This site asks a binder to handle two kinds of chemistry at once. Its aromatic and aliphatic side chains invite close packing, while the charged groups and loop backbone around them need polar partners or continued access to water.

The target is a DUF952 domain-containing protein from Waddlia chondrophila: MRNKMTPQYLYKILPVENWKKSRGMDSAKLTDADQDFIHFAREDQLDRIVGKYWDKVPEYVILKIDIAKLPGKLIFEANPGGENKYYHLYGGSIPLEAVIESKIIKK

The starting design is a helical minibinder of 64 residues: SVLRALRRYFGDREARAFLRWLRRNPAYLNELKEYLYYGSREGFREALREFRRAYRRWLRRRRR

In silico complex, binder last:
């Protein structure tokens, strides 16, 4: 009876270097921006995020994440003063097995 | 945290002063958080330069 609005997939945008370094790890190597909790995007948020915040970055990766494989607690919330809500993962990680697709973007 | 990110670019005293100004201007603070959490380091640095200019303009007006 849970709300079916929770997506099956979430997305993580990372520098290519972080993704390459993940190769020798059990989980994706995140930046210090995710130190307190992990920040995800929904699929429908990608165009805005890429267009606004990654526009001038020549190379990055977009990871498609199977949320069923994530440890921790997902919370859908906005920052104070903001209108955009995002999924945040508390007390968890992104196991490499949860990464079902990776797409490197080169400009 | 935002303060930790600001200390990458300022001394501790200036970072705290800038953060106090950002807290009085929640639209700027929220936008800077968007760059920090959902954008690249390059984008954050650019946004920070822009917002710092607004802060410095505000400081000059207070002194006059």
């Amino acid at each position: 009876m849970r709300n079916k609005m929770t997506p099956q997939y979430l997305y993580k945008i990372l520098p290519v270097e972080n993704w390459k370094k993940s190769r020798g790890m059990d989980s994706a190597k995140l930046t210090d921006a995710d130190q307190d909790f992990i920040h995800f995007a929904r699929e429908d948020q990608l165009d805005r995020i890429v267009g606004k915040y990654w526009d001038k970055v020549p190379e990055y990766v977009i990871l498609k994440i199977d949320i069923a494989k994530l440890p921790g607690k997902l919370i859908f919330e906005a920052n104070p003063g903001g209108e955009n809500k995002y999924y945040h993962l508390y007390g968890g990680s992104i196991p490499l097995e949860a990464v079902i697709e990776s797409k490197i973007i080169k400009k | 945290s935002v303060l930790r990110a600001l200390r990458r670019y300022f001394g501790d005293r200036e970072a705290r002063a800038f953060l106090r100004w950002l807290r009085r201007n929640p639209a700027y603070l929220n936008e800077l958080k968007e760059y920090l959490y959902y954008g690249s380091r390059e984008g954050f640095r650019e946004a920070l330069r822009e917002f710092r200019r607004a802060y410095r303009r505000w400081l000059r007006r207070r002194r006059r």

All structures and outcomes here are computational predictions, and none comes from an assay.

## E34K/Y38W/G39A

In the binder's third helix, E34 forms a salt bridge with target R48 and hydrogen-bonds to target Y53 and Y86. Binder Y38 packs against target H39 and Y86 and hydrogen-bonds to W54 and H88, while loop residue G39 grazes target Y53 and W54. Does E34K/Y38W/G39A give the target a stronger partner?

No, a far weaker one is predicted, with no reliable placement. Lysine may repel target R48 and tryptophan may crowd the site, but the mutations cannot be judged separately.

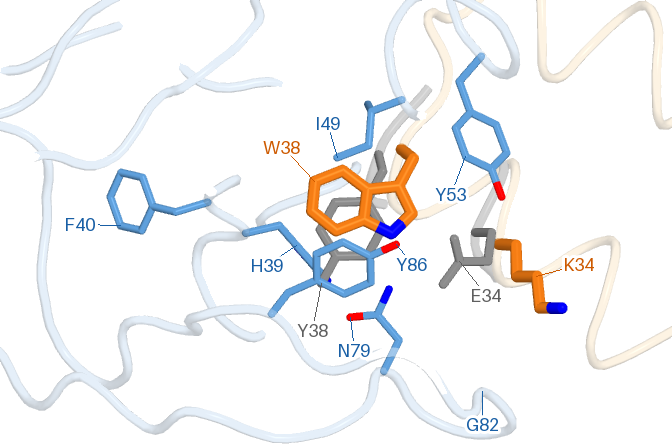
Y38W and E34K near target H39, Y53 and Y86, with old side chains gray, new ones orange and target residues blue. These views use one predicted model apiece and draw its polar contacts as dashes; the text goes by what most predictions agree on, which may be fewer bonds.

## Y37A

Binder Y37, in the third helix, rests against target A33 and H39. Does Y37A strengthen, weaken or preserve binding?

It weakens binding, by this estimate, and leaves the binder's position uncertain. In this design, the ring probably supplies packing that a methyl group cannot replace.

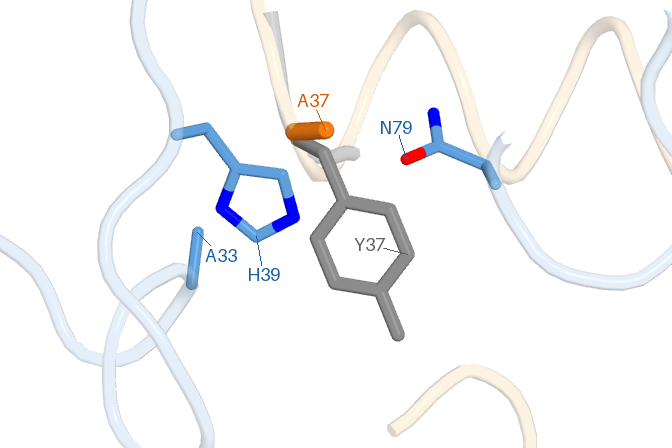
Y37A beside target A33, H39 and N79.

## Y38V/S40F/R41H

Binder Y38 lies against target H39 and Y86, loop residue S40 touches target W54, and R41 in the fourth helix has no lasting partner. Is the interaction likely to be reinforced by Y38V/S40F/R41H?

No, it is predicted to be severely undermined, and no convincing pose emerges. Valine lacks tyrosine's reach and hydroxyl, a plausible cause, though the other mutations may contribute.

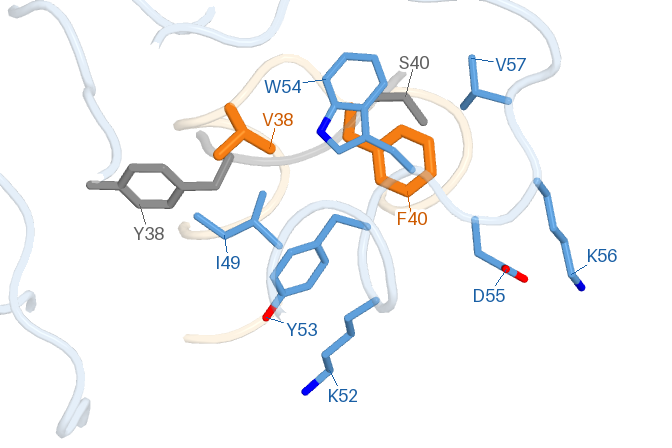
Y38V and S40F near target I49, Y53 and W54, with the candidate laid onto the earlier design's pose.

## R41T

Binder R41 makes no consistent contact with the target. Does R41T alone make a stronger partner?

No, an equivalent one is predicted. Threonine also finds no partner, suggesting that the long, charged side chain contributes little.

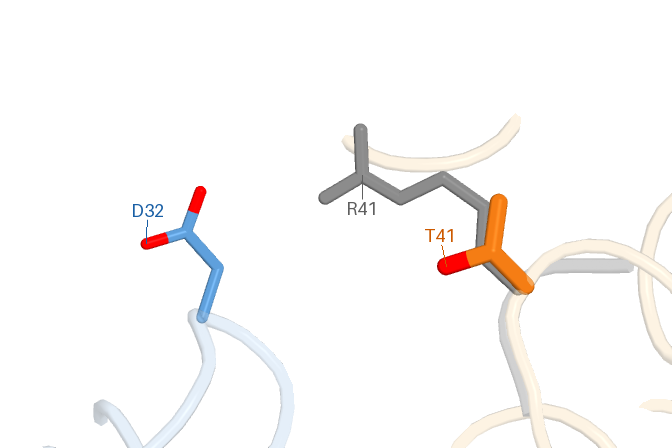
R41T with target D32.

## S40D

Binder S40 sits against the ring of target W54. What is the best estimate for S40D: stronger, weaker or preserved binding?

Weaker, by this estimate. The binder adopts a different pose, in which aspartate has no stable contact. A carboxylate is costly to strip of water and probably suits this aromatic surface poorly.

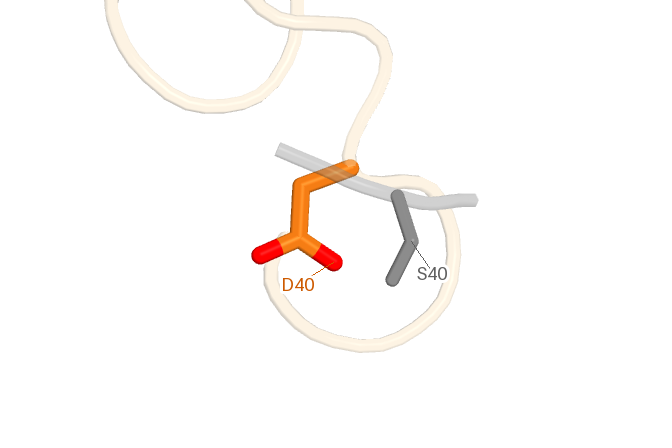
S40D, with the old binder laid onto the new pose and no target residue close enough to draw.

## E31K

Binder E31, in the third helix, forms a salt bridge with target K52. Is E31K likely to reinforce the interaction?

No, it is likely left as is. The bridge disappears and lysine gains no replacement, so this pairing seems dispensable, perhaps because water competes for both charges.

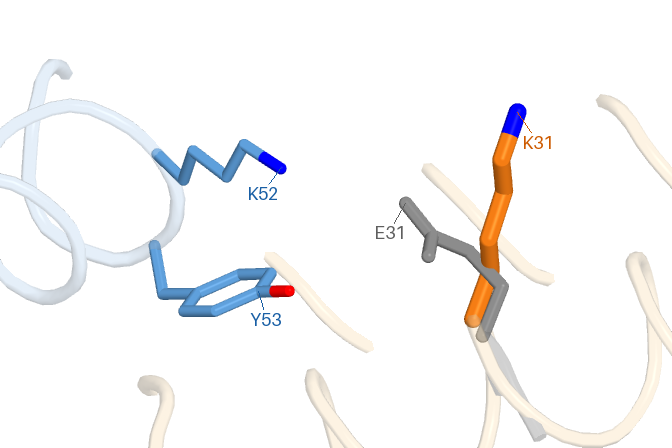
E31K near target K52 and Y53.

## S40P

The binder's S40 touches target W54 from the loop after the third helix. Does S40P offer the target a stronger partner?

Yes, a stronger one is predicted, and this candidate becomes the best design so far. Proline packs against target Y53, W54 and V57, and the backbone of binder S1 gains a hydrogen bond to target D36. The nonpolar ring probably suits this patch better than serine or aspartate, and may also stiffen the loop.

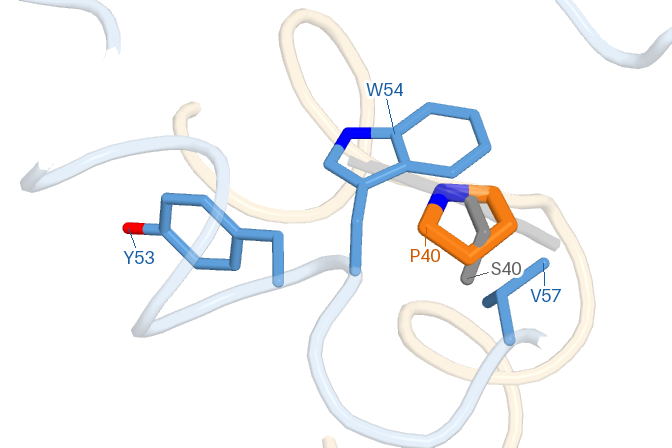
S40P beside target Y53, W54 and V57.

## N30G/K33Y/L36W

Along the binder's third helix, N30 packs on target G81 and G82 and hydrogen-bonds to the G82 backbone. Binder K33 only brushes target N79 and P80, as L36 does target A33. Does N30G/K33Y/L36W strengthen, weaken or preserve binding?

It strengthens predicted binding, and all three mutations join S40P in the best design so far. Binder Y33 packs on target P80, and W36 on target D32 and A33. Glycine makes little contact, but neighboring L29 now meets target P80 and G81. Binder Y38 trades its bond to target H88 for one to the F40 backbone, while S1 and R8 lose their links to target D36 and D32. Broader packing on the target's loops may outweigh these losses, though no single mutation can take the credit.

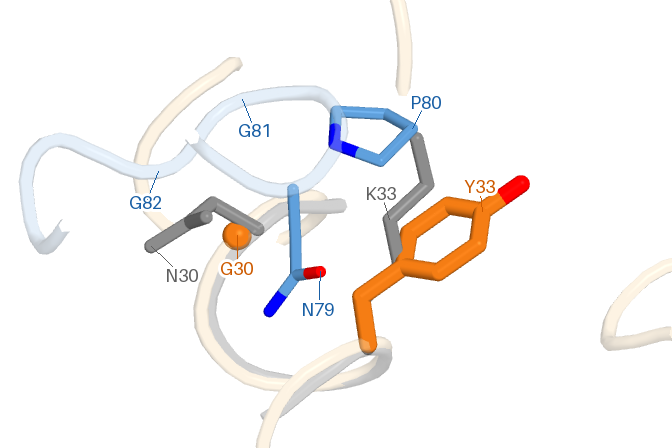
N30G and K33Y along target N79, P80, G81 and G82.

## R23L

Binder R23, in the second helix, has no regular target contact. Is R23L likely to reinforce the interaction?

No, the prediction is essentially unchanged. Leucine also stays clear of the target, so its hydrophobic surface apparently goes unused.

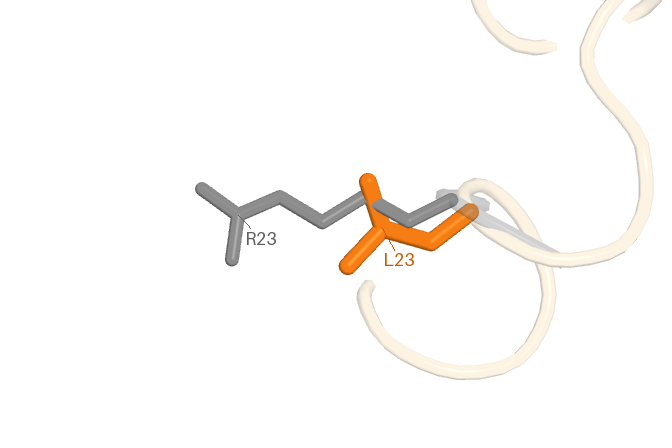
R23L, with no target residue close enough to draw.

## W36Y

Binder W36 covers target D32 and A33. Does W36Y yield a stronger partner than the best design so far?

No, a comparable one is predicted. Tyrosine keeps only the contact with target A33, suggesting that the smaller ring is sufficient.

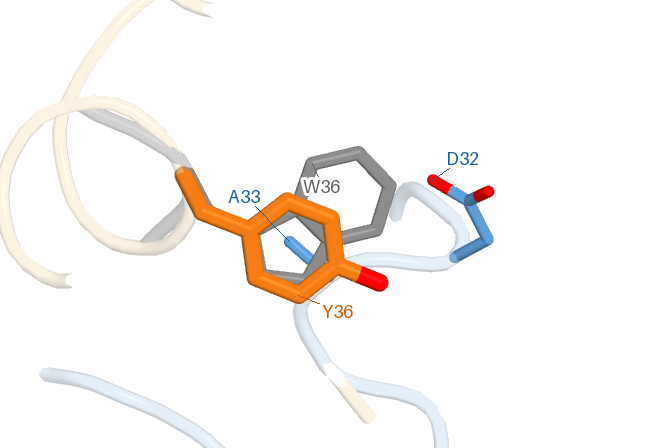
W36Y beside target D32 and A33.

## R4N

Binder R4, in the first helix, now just grazes target Q35. Would R4N strengthen, weaken or preserve binding?

It preserves binding, by this estimate. The shorter asparagine has no steady contact, but there was probably little to lose.

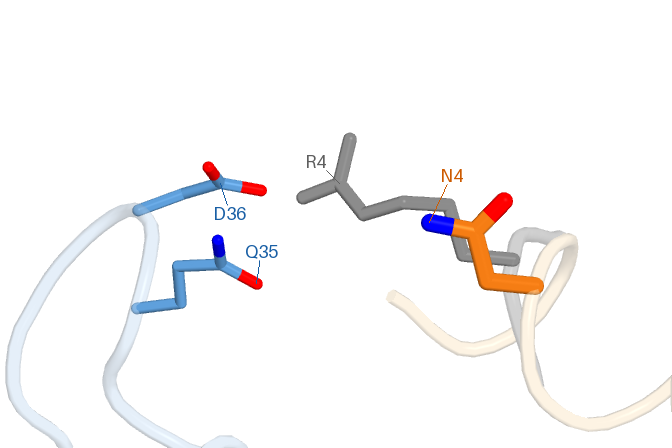
R4N near target Q35 and D36.

## R4S/P26A/Y38F

Binder R4 and third-helix P26 lightly touch target Q35 and G81, respectively. Binder Y38 packs among target H39, F40, I49 and Y86, hydrogen-bonding to the F40 backbone and, through its own backbone, to W54. Is R4S/P26A/Y38F likely to reinforce the interaction?

No, it is likely undermined. Serine has no partner and alanine still grazes target G81. Phenylalanine keeps much of the packing but loses both links to target F40, and binder P40 slips off target Y53 and V57. The missing hydroxyl is the leading suspect, although it is not tested alone.

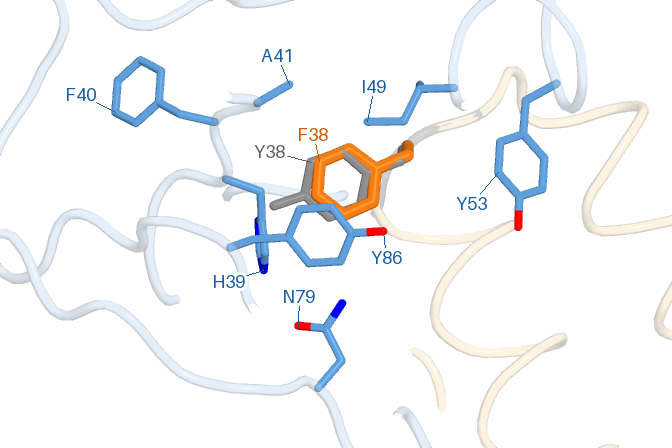
Y38F among target H39, F40, I49 and Y86.

## R4A/Y35H/Y55F

Binder Y35, in the third helix, packs on target Y53. Binder R4 skims target Q35, and fourth-helix Y55 has no lasting contact. Does R4A/Y35H/Y55F make a stronger partner?

No, an equivalent one is expected. Histidine still packs on target Y53, while alanine and phenylalanine have no partners. The one substantial contact survives, which may explain the tolerance.

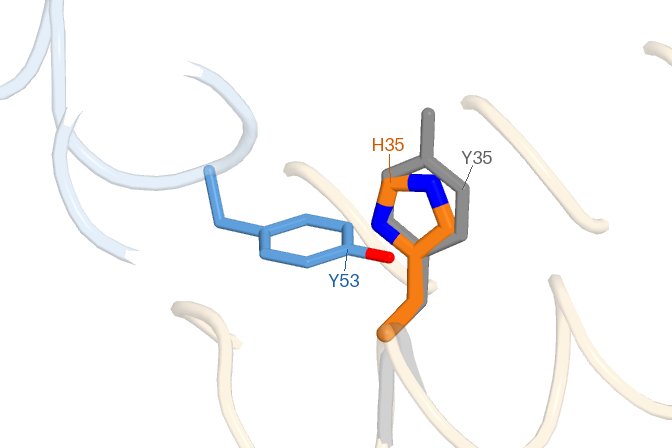
Y35H beside target Y53.

## Y37V

Binder Y37 now lies against target F37, H39 and N79. Does Y37V strengthen, weaken or preserve binding?

Predicted binding is preserved. Valine packs on target A33 and H39, and binder S1, R4 and R8 regain their bonds to target D36, Q35 and D32. Meanwhile, binder E34 loses a hydrogen bond to target N84, and P40 leaves target V57. These gains and losses may cancel.

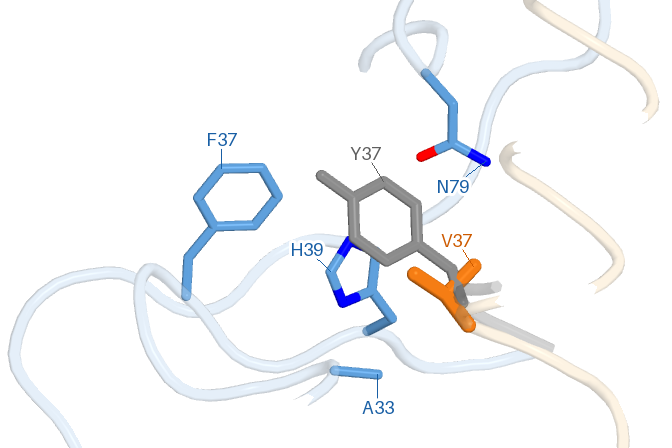
Y37V near target A33, F37, H39 and N79.

## G30L/Y35W/Y38F

Binder G30 skims target P80 through G82, Y35 rests on target Y53, and Y38 both packs on and hydrogen-bonds to target F40. Is the interaction likely to be reinforced by G30L/Y35W/Y38F?

No, it is likely undermined. Leucine packs on target G81 and G82, and tryptophan on Y53, but phenylalanine loses target H39 and F40. Binder E34 also lets go of target N84 and Y86. A second setback involving Y38F points toward the hydroxyl, though the added bulk elsewhere could also be responsible.

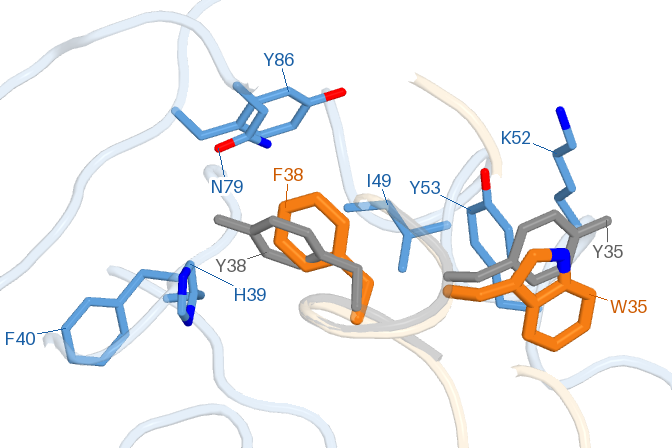
Y38F and Y35W near target F40, I49, Y53 and Y86.

## Y35R

Binder Y35 sets its ring against target Y53. Does Y35R give the target a stronger partner?

No, the predicted partner is about as strong. Arginine also packs on target Y53, so an aromatic ring seems optional. Binder E34 loses its bond to target N84 and its packing on Y86 without evident cost.

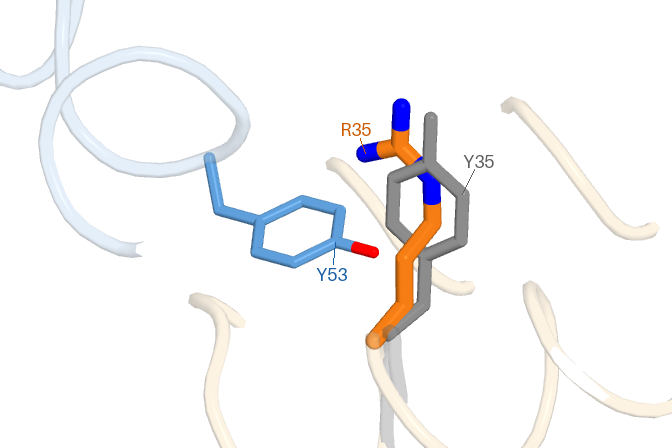
Y35R beside target Y53.

## Y37A with new neighbors

Binder Y37 contacts target F37, H39 and N79 in a design carrying N30G/K33Y/L36W/S40P. Does Y37A strengthen, weaken or preserve binding here?

It strengthens binding, by this estimate, and is carried forward. Alanine packs on target H39, and binder S1, R4 and R8 recover their polar links, while W36 leaves target D32. Valine restores those links too without a gain, so contacts do not fully explain the result. The same mutation hurts the starting design; perhaps the rings now at binder positions 33 and 36 make Y37 redundant, and removing it eases the fit.

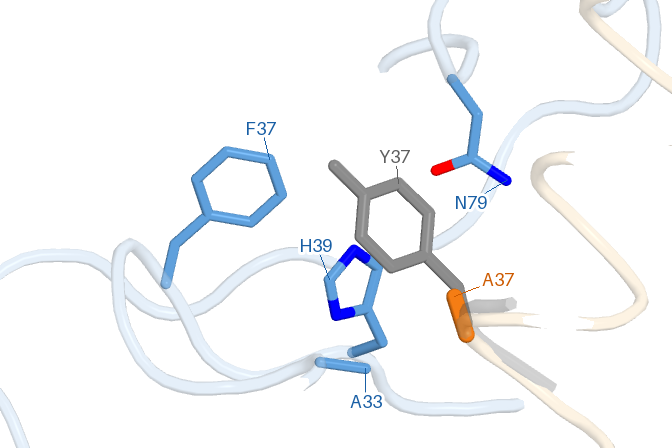
Y37A near target A33, F37, H39 and N79.

## A54P

Binder A54, in the fourth helix, has no stable target contact. Is A54P likely to reinforce the interaction?

No, it is likely left as is. Proline finds no partner, and binder Y38 stops packing on target F40. Proline can disrupt helices, but any distortion here seems to matter little to the prediction.

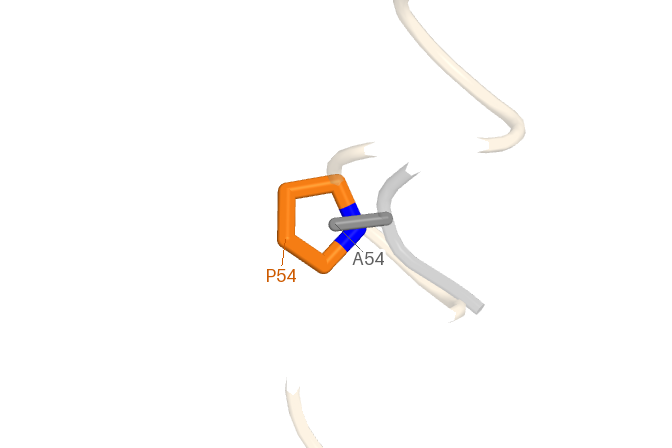
A54P, with no target residue close enough to draw.

## What this target wants

The best design overall carries N30G/K33Y/L36W/Y37A/S40P: SVLRALRRYFGDREARAFLRWLRRNPAYLGELYEYWAYGPREGFREALREFRRAYRRWLRRRRR

Its modelled interface is confident, and it is predicted to bind far better than the starting design.

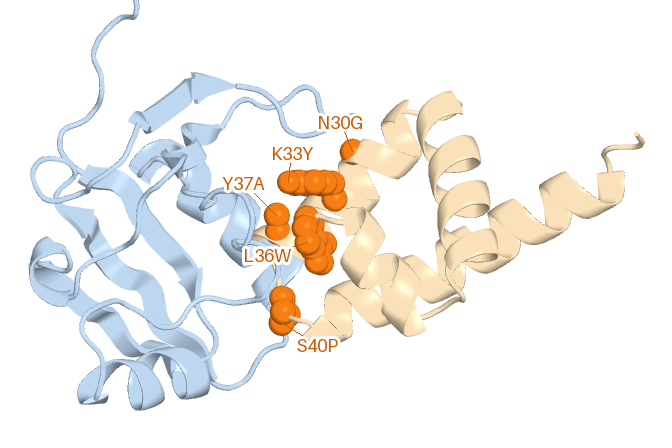
The final complex, with the target pale blue, the binder pale orange and side chains that differ from the start as orange spheres.

The predictions favor an interface built on the binder's third helix and the following loop. They favor glutamate at 34, pairing with target R48, Y53 and Y86, and tyrosine at 38, packing among target H39, F40, I49 and Y86 while hydrogen-bonding to the F40 backbone. Every candidate replacing either fares worse, though always alongside other mutations. At 40, proline suits the patch formed by target Y53, W54 and V57.

Against the target's loops, the favored binder combination is L29 and G30 near target P80 and G81, Y33 on target H39, N79 and P80, and tryptophan or tyrosine at 36 on target A33. In that setting, alanine is preferred at 37. Binder position 35 accepts tyrosine, histidine or arginine against target Y53, and the mutations tried at 4, 23, 31, 41, 54 and 55 show no benefit.

The predictions argue against aspartate at binder position 40, against removing the ring at 37 before the surrounding packing is in place, and, more tentatively, against reversing the charge at 34 or dropping the hydroxyl at 38.